# Substitutions in a minibinder against a Peptidase C14 caspase domain-containing protein

The target is a Peptidase C14 caspase domain-containing protein from Cyanophyceae.

Target sequence: MTNQTFSNGYALLIGIGADLPVTVQDATALHNILIYPGKAAYSKEQVVLLTETSATRLKILAAFDSLIEQVSHNPEATVIVYYSGHGVKINSPDGEKYFLVPYGFKMNNLEDTAISGKEFTEKIEAINARNIMSG

Starting binder: RLLLLIREEIDEDGKRTGIARFIDDDGASVTYTYDLDAPKIKGTLESDDDDELYFEADSEDSDAELLLSIVDSFIEYVNRRNRQ

Predicted structure:
């Protein structure tokens, strides 16, 4: 019979919240559409929603690492990453440095409590990395 | 592996901008940048070959409608490829 679950679908949906409740609302709405059988029918276990206290730097990076590991075993994976929250630019003599601001960040310690644009890009690239020559 | 990245940033004044970045199996990508405060946004996400992603949204009601339109376009694209 017809399989209604899209087993190749993975998602990491991040709505920081805090002073931006709309980020939580939008991430949650997308989560609900993705797992609804009459819509995208993603497997509930493959759609991760992080909001508020679950959207800290450490939990976000851990969720990225888990996603990277899961899709590394599925070359047919179809992945959606959603992130909504504040960004902060810091000026230095070498140029601007950009940070995504997760829940619980500290402005005086962005390196350890926020996510740099470079870190975010590295996680995104790792999701779709091809490593067929290493075998 | 196909990847859609949607990243939305909200500044101190509440101004909202976003990107929708599509990355295909070969790592090639296309990025569309949008302003969530602009009404009636239409755009096309294009891959480098014969596929064309299209989305349309009306920001008058909610940013969620724009988001869902982008996601629906991506899902339709994926469904077309999987049927072949």
């Amino acid at each position: 019979m017809t399989n209604q679950t899209f087993s190749n679908g993975y998602a990491l949906l991040i709505g920081i919240g805090a002073d931006l409740p709309v980020t939580v609302q939008d991430a949650t709405a997308l989560h609900n559409i993705l797992i609804y059988p009459g819509k995208a029918a993603y497997s509930k276990e493959q759609v991760v929603l992080l909001t508020e206290t679950s959207a800290t730097r450490l939990k976000i990076l851990a969720a990225f690492d888990s996603l990277i590991e899961q899709v590394s075993h599925n070359p047919e994976a179809t992945v959606i990453v959603y992130y909504s929250g504040h960004g902060v630019k810091i000026n230095s003599p070498d140029g601007e440095k950009y940070f995504l601001v997760p829940y619980g960040f500290k402005m005086n310690n962005l390196e350890d409590t926020a996510i740099s644009g470079k870190e975010f890009t590295e996680k995104i690239e790792a999701i779709n990395a091809r490593n067929i020559m290493s075998g | 592996r196909l990847l859609l990245l949607i990243r939305e940033e909200i500044d101190e004044d509440g101004k909202r901008t976003g990107i929708a970045r599509f990355i295909d199996d070969d790592g090639a990508s296309v990025t569309y940048t949008y302003d969530l405060d602009a009404p009636k946004i239409k755009g096309t996400l294009e891959s480098d070959d014969d596929d064309e992603l299209y989305f349309e949204a009306d920001s008058e009601d909610s940013d969620a409608e724009l988001l869902l339109s982008i996601v629906d376009s991506f899902i339709e694209y994926v469904n077309r490829r999987n049927r072949q």

Every structure here is computed, and each verdict on binding comes from a predicted interface rather than a measurement.

## Step 1: I10T and E76D

Binder I10, on the first strand, rests against target L20, G85 and H86 and makes a backbone hydrogen bond with G85. Helix residue E76 has no stable contact. The predicted effect of I10T with E76D is positive, and this design becomes the template.

T10 keeps L20 and H86 and adds a backbone bond to target G87. The smaller threonine may let the strands pair further, although a contribution from D76 cannot be excluded.

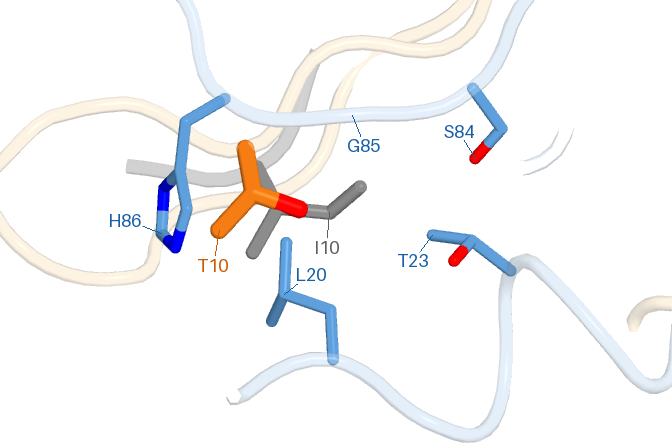
I10T beside target L20, G85 and H86, with the old side chain gray, the new one orange and target residues blue. Here and below, any dashes link polar atoms that lie close in one sampled model; some don't hold up in repeat predictions, and the text doesn't count them.

## Step 2: L2Y

Binder L2 pairs through its backbone with target A77 and V79. Substituting tyrosine is computed to be neutral, so the template stays. Y2 makes the same bonds, suggesting that the main chain does the work here.

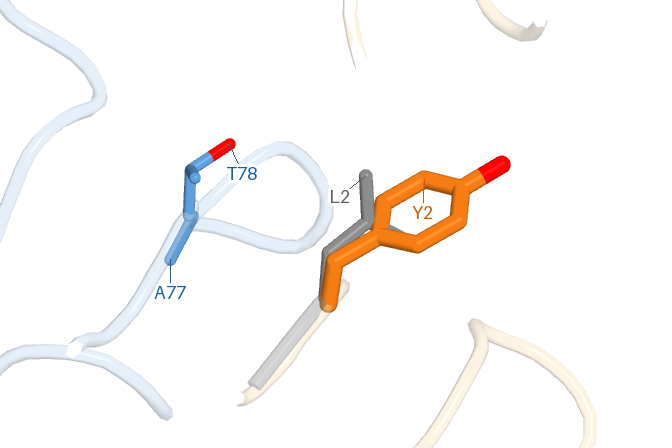
L2Y near target A77 and T78.

## Step 3: R7I and E12S

Binder R7 lies against target Y83, L100 and F120, while loop residue E12 only grazes target G87, V88 and K89. The pair of substitutions is computed to be unfavorable and is dropped.

The shorter I7 reaches only F120, and S12 has no lasting contact. Lost packing could contribute, but the two effects cannot be separated.

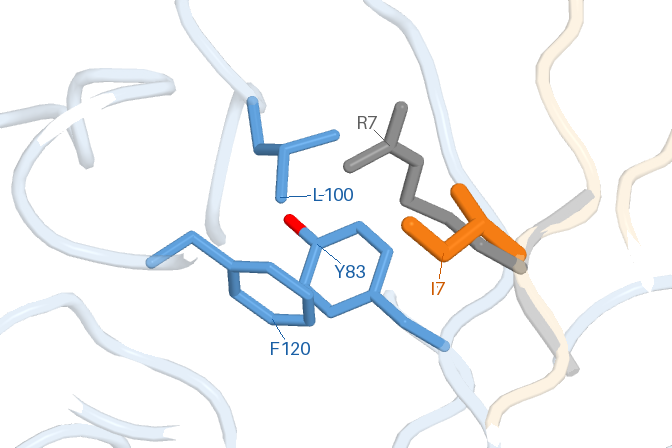
R7I with target Y83, L100 and F120.

## Step 4: L3F

On the binder's first strand, L3 touches target V79. With phenylalanine here, the predicted effect is negative, and leucine stays.

F3 also reaches target V81, I124, I127 and N128, but the binder shifts and its R1 loses contact with target P75 and A77. The ring probably fits only by displacing the strand, so touching more residues need not mean fitting better.

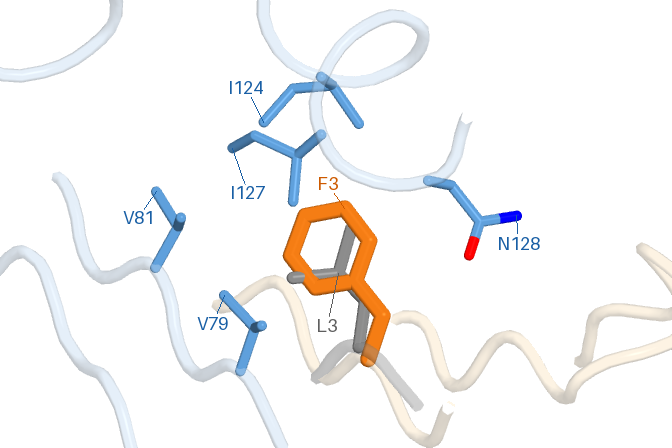
L3F among target V79, V81, I124, I127 and N128.

## Step 5: R7V, L66Q and F74Y

Binder R7 contacts target Y83, L100 and F120. On the helix, L66 has no steady partner and F74 sits against target T78 and I80. Together the three substitutions are computed to be favorable, and all enter the template.

Y74 lies against target D26, L30 and Y82, hydrogen bonding to Y82, while binder L67 takes over T78 and I80. Q66 bonds to the backbone of target A40. These polar contacts may seat the helix better, though no substitution can be credited alone. V7 touches only F120, as I7 did, so arginine's longer reach appears dispensable.

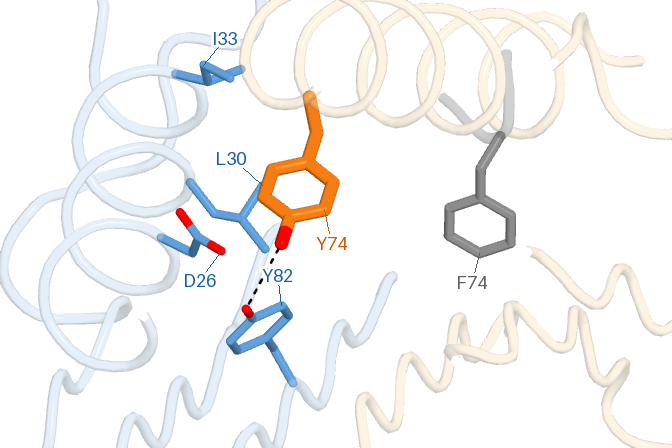
F74Y with target D26, L30, I33 and Y82, the old binder superimposed on the new pose.

## Step 6: D63Y

Binder helix residue D63 brushes target F6 and T78. D63Y has a negative predicted effect and is set aside.

Y63 meets target D26 and hydrogen bonds to Y82, the region that binder Y74 occupies in the template. Meanwhile binder L67 loses target T78 and I80, and binder I70 loses target L34. The new ring seems to gain its contacts at the expense of the helix's hydrophobic packing.

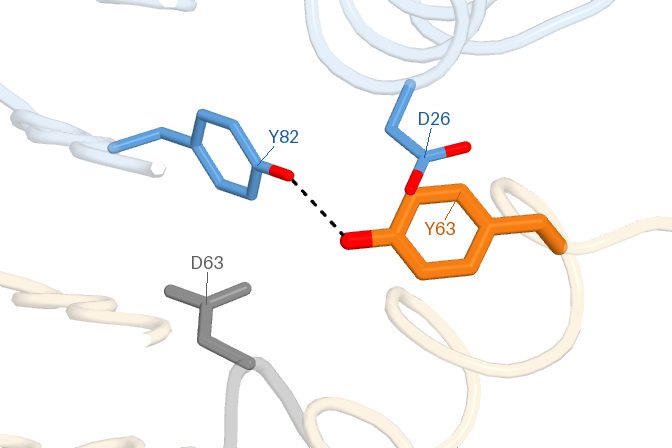
D63Y with target D26 and Y82, the old binder superimposed on the new pose.

## Step 7: L5Q, E12T and D26M

Binder L5 nestles against target V81, F120 and I124, whereas the binder's E12 and D26 have no stable contacts. The combined predicted effect is negligible, and the template is unchanged.

Q5 loses V81 but retains F120 and I124, perhaps through the nonpolar part of its side chain. Neither T12 nor M26 engages the target.

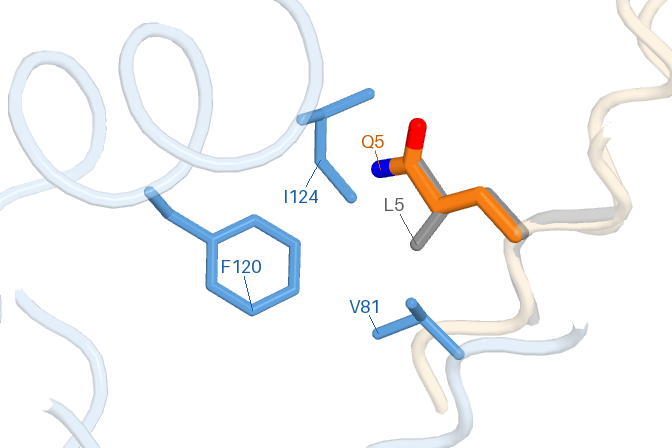
L5Q against target V81, F120 and I124.

## Step 8: L3I, K40E and S73D

In this template, binder L3 touches target V79, I127 and N128, helix residue S73 touches target I33, and loop residue K40 has no steady partner. The set is computed to be neutral and is not kept.

I3 gives up V79, and E40 finds no partner. D73 keeps I33 and adds a salt bridge to target K39, which may be worth little because both charges must shed water to pair.

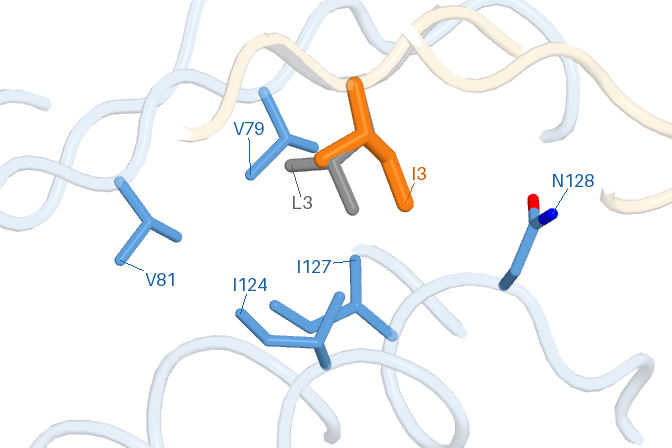
L3I among target V79, V81, I124, I127 and N128.

## Step 9: L2Y and Q66L

Binder L2 makes backbone bonds with target A77 and V79, and Q66 bonds to the backbone of target A40. This combination is computed to be unfavorable, leaving the template in place.

Y2 preserves the strand pairing, but leucine cannot make glutamine's hydrogen bond. The pose shifts, bringing binder D63 near the like charge of target D26. Because L2Y was neutral on an earlier template, Q66L is the likelier cause.

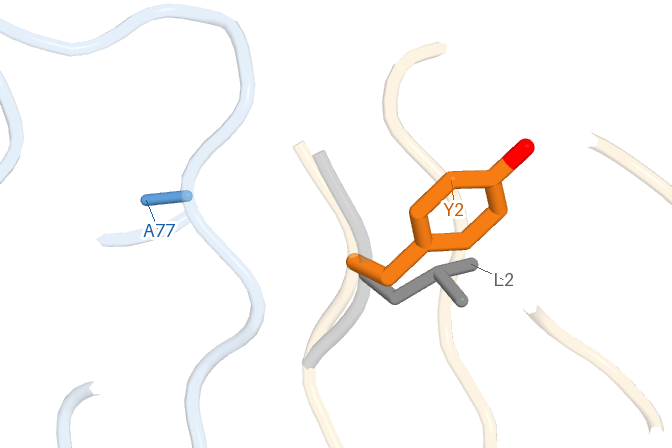
L2Y beside target A77.

## Step 10: E8I, D26L and Y74W

Binder E8 and Y74 both hydrogen bond to target Y82 and lie against it, although E8 is also near the like-charged target D26. The binder's own D26 has no steady contact. The predicted effect of the three substitutions is strongly negative, and none is retained.

I8 keeps the backbone pairing, but both hydrogen bonds to Y82 vanish. W74 touches only target I80, the binder moves, and its L67 leaves target T78 and I80. Losing the polar bonds and accommodating a larger ring may both be costly.

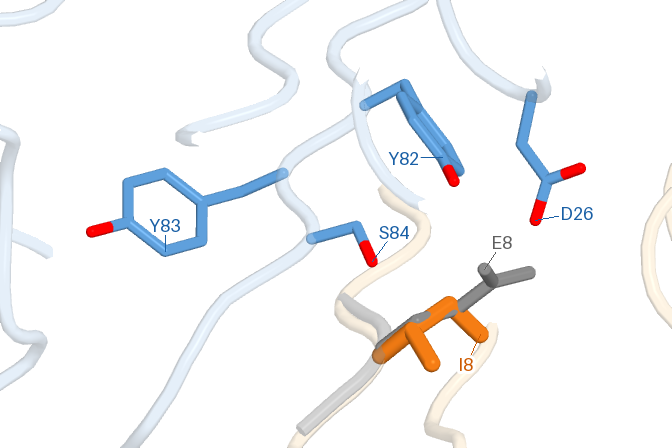
E8I with target D26, Y82, Y83 and S84.

## Step 11: R1G and S73D

Binder R1 bonds to the backbone of target V71, N74, P75 and I127 and leans on V71 and A77. Binder S73 touches target I33. The predicted effect is about nil, so the template stands.

G1 retains the P75 bond and gains a backbone bond to target R130, while D73 again pairs with target K39. The gains may offset the lost arginine contacts, or neither may matter much.

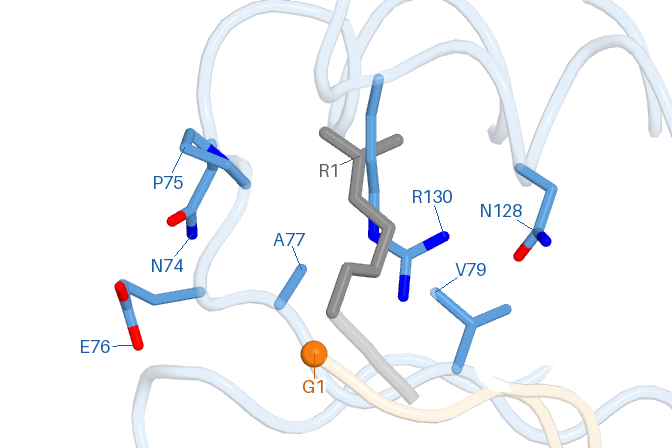
R1G near target N74, P75, A77 and R130.

## Step 12: L3I and D13N

Binder L3 contacts target V79, I127 and N128, and loop residue D13 has no stable partner. These substitutions are computed to make little difference and are left out. I3 keeps I127 and N128, apparently enough to stand in for leucine, while N13 remains unengaged.

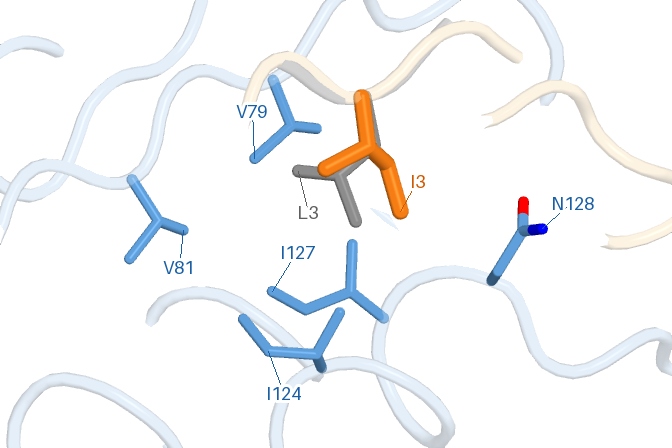
L3I beside target V79, I127 and N128.

## Step 13: E8S, D24Q and D26K

Binder E8 lies against target Y82 and S84 and hydrogen bonds to Y82. Binder D24 makes a backbone bond with target N128, and binder D26 has no steady contact. The combination is computed to be strongly unfavorable and is discarded.

S8 bonds to S84 but no longer reaches Y82, Q24 only skims N128, and K26 has no partner. Both designs that replace E8 lose its bond to Y82 and fare much worse. That suggests the bond outweighs repulsion from target D26, though each design carries other substitutions.

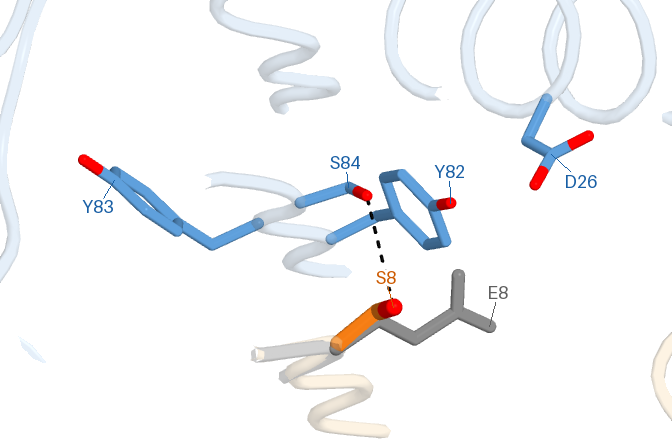
E8S with target D26, Y82, Y83 and S84.

## Step 14: L3I and S73D

Binder L3 touches target V79, I127 and N128, and S73 rests on target I33. The predicted effect is again neutral, and the template holds. I3 loses V79 and D73 pairs with target K39, as in step 8, suggesting that K40E was not masking a benefit there.

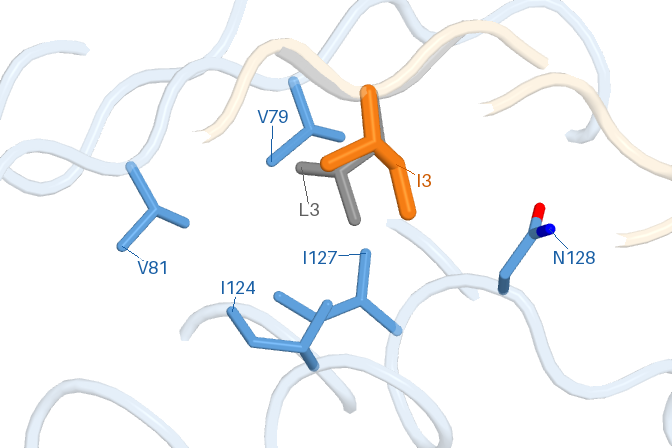
L3I with target V79, V81, I124, I127 and N128.

## Step 15: R1G

Here binder R1, with its contacts to target V71, N74, P75, A77 and I127, is replaced alone. Glycine is computed to be about as favorable and is not adopted. G1 makes backbone bonds with target P75, R130 and N131, so main-chain contacts can apparently compensate for the missing side chain.

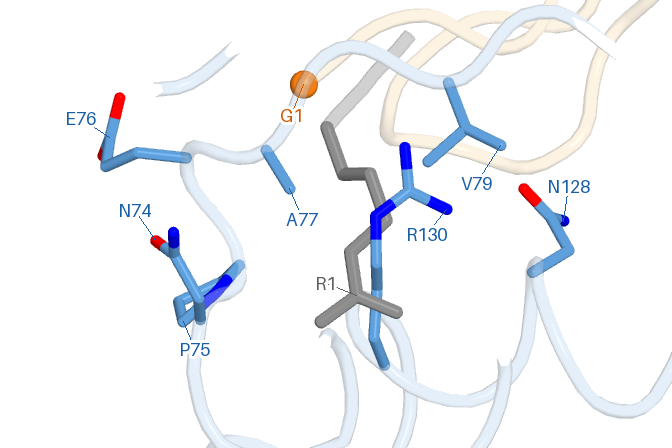
R1G beside target N74, P75, A77 and R130.

## Step 16: I41V

Binder I41 sits in a loop without stable target contact. The predicted effect of shortening it to valine is positive, and this design becomes the template. V41 has no stable contact either, so the interface contacts do not explain the gain.

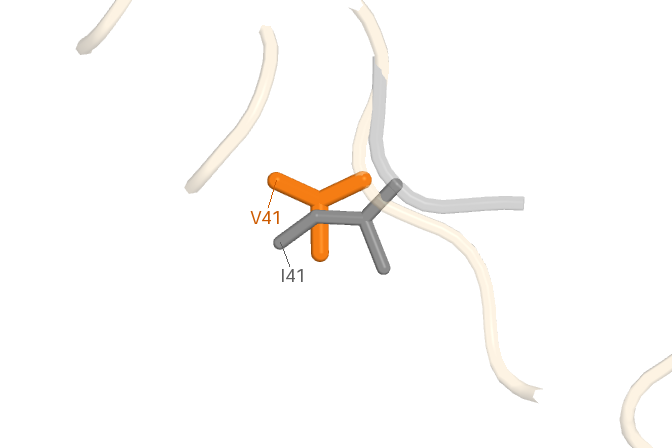
I41V, with no target residue near enough to be drawn.

## Step 17: L3I

Binder L3 still meets target V79, I127 and N128. Isoleucine alone is computed to be neutral, so leucine remains. I3 loses V79, and binder R1 loses its backbone bond to target P75 and its contact with A77. The position seems to accept either isomer, unlike the bulkier phenylalanine.

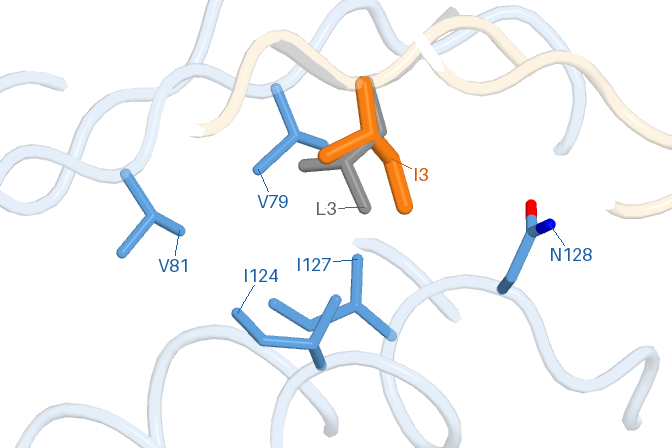
L3I alongside target V79, I127 and N128.

## Step 18: T33R and D49N

Neither T33, on the binder's third strand, nor its loop residue D49 has a steady target contact. The predicted effect is negligible, and the template is kept. R33 and N49 also make no lasting contact, which probably explains why the change in charge matters so little.

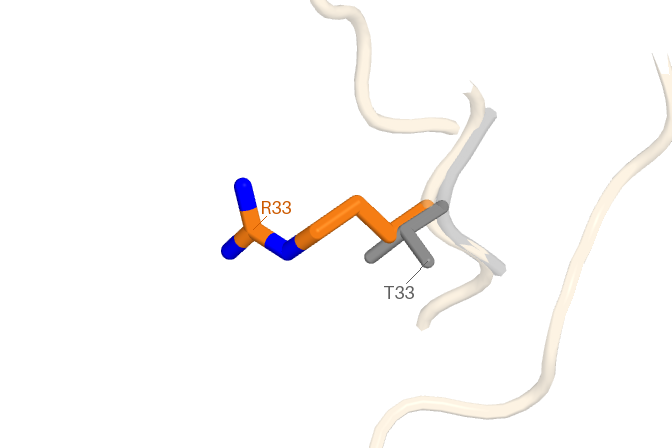
T33R, with no target residue close enough to appear.

## The resulting design

The best design is the template from step 16, carrying R7V, I10T, I41V, L66Q, F74Y and E76D. Its interface is confidently modelled, and its predicted binding is far more favorable than that of the starting binder.

Final binder: RLLLLIVEETDEDGKRTGIARFIDDDGASVTYTYDLDAPKVKGTLESDDDDELYFEADSEDSDAEQLLSIVDSYIDYVNRRNRQ

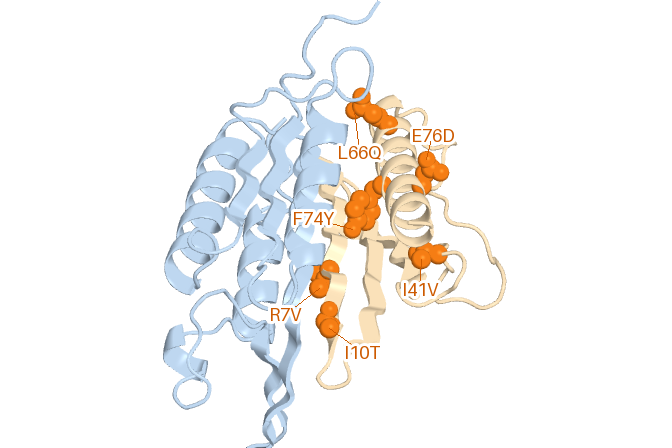
The whole final complex, with the target pale blue, the binder pale orange and the side chains that differ from the start as orange spheres.

## What the target wants from a binder

The predictions favor a strand that pairs, through binder positions 2, 4, 6, 8 and 10, with the target backbone from A77 to G87. Along it, moderately sized aliphatic side chains suit positions 3, 5 and 7, facing target V79, V81, F120, I124 and I127, although glutamine appears tolerated at 5. The favored design has glutamate at 8 bonding to target Y82, glutamate at 9 bonding to target Y98, and threonine at 10 beside target L20 and H86.

On the binder's helix, the predictions favor hydrophobic L67 and I70 against target T78, I80 and L34, with Y74 supplying another hydrogen bond to target Y82. Binder Y77 and R81 add polar contacts to target D26. Glutamine seems preferable to leucine at binder position 66, though its bond to target A40 is not a steady feature of the final model. Valine is favored at 41 for reasons the contacts do not reveal.

The predictions disfavor aromatic rings at binder positions 3 and 63, which seem to disturb neighboring contacts, and combinations that remove E8 or Y74 and their bonds to target Y82. Glycine at 1, tyrosine at 2 and a salt bridge from 73 to target K39 bring no computed advantage.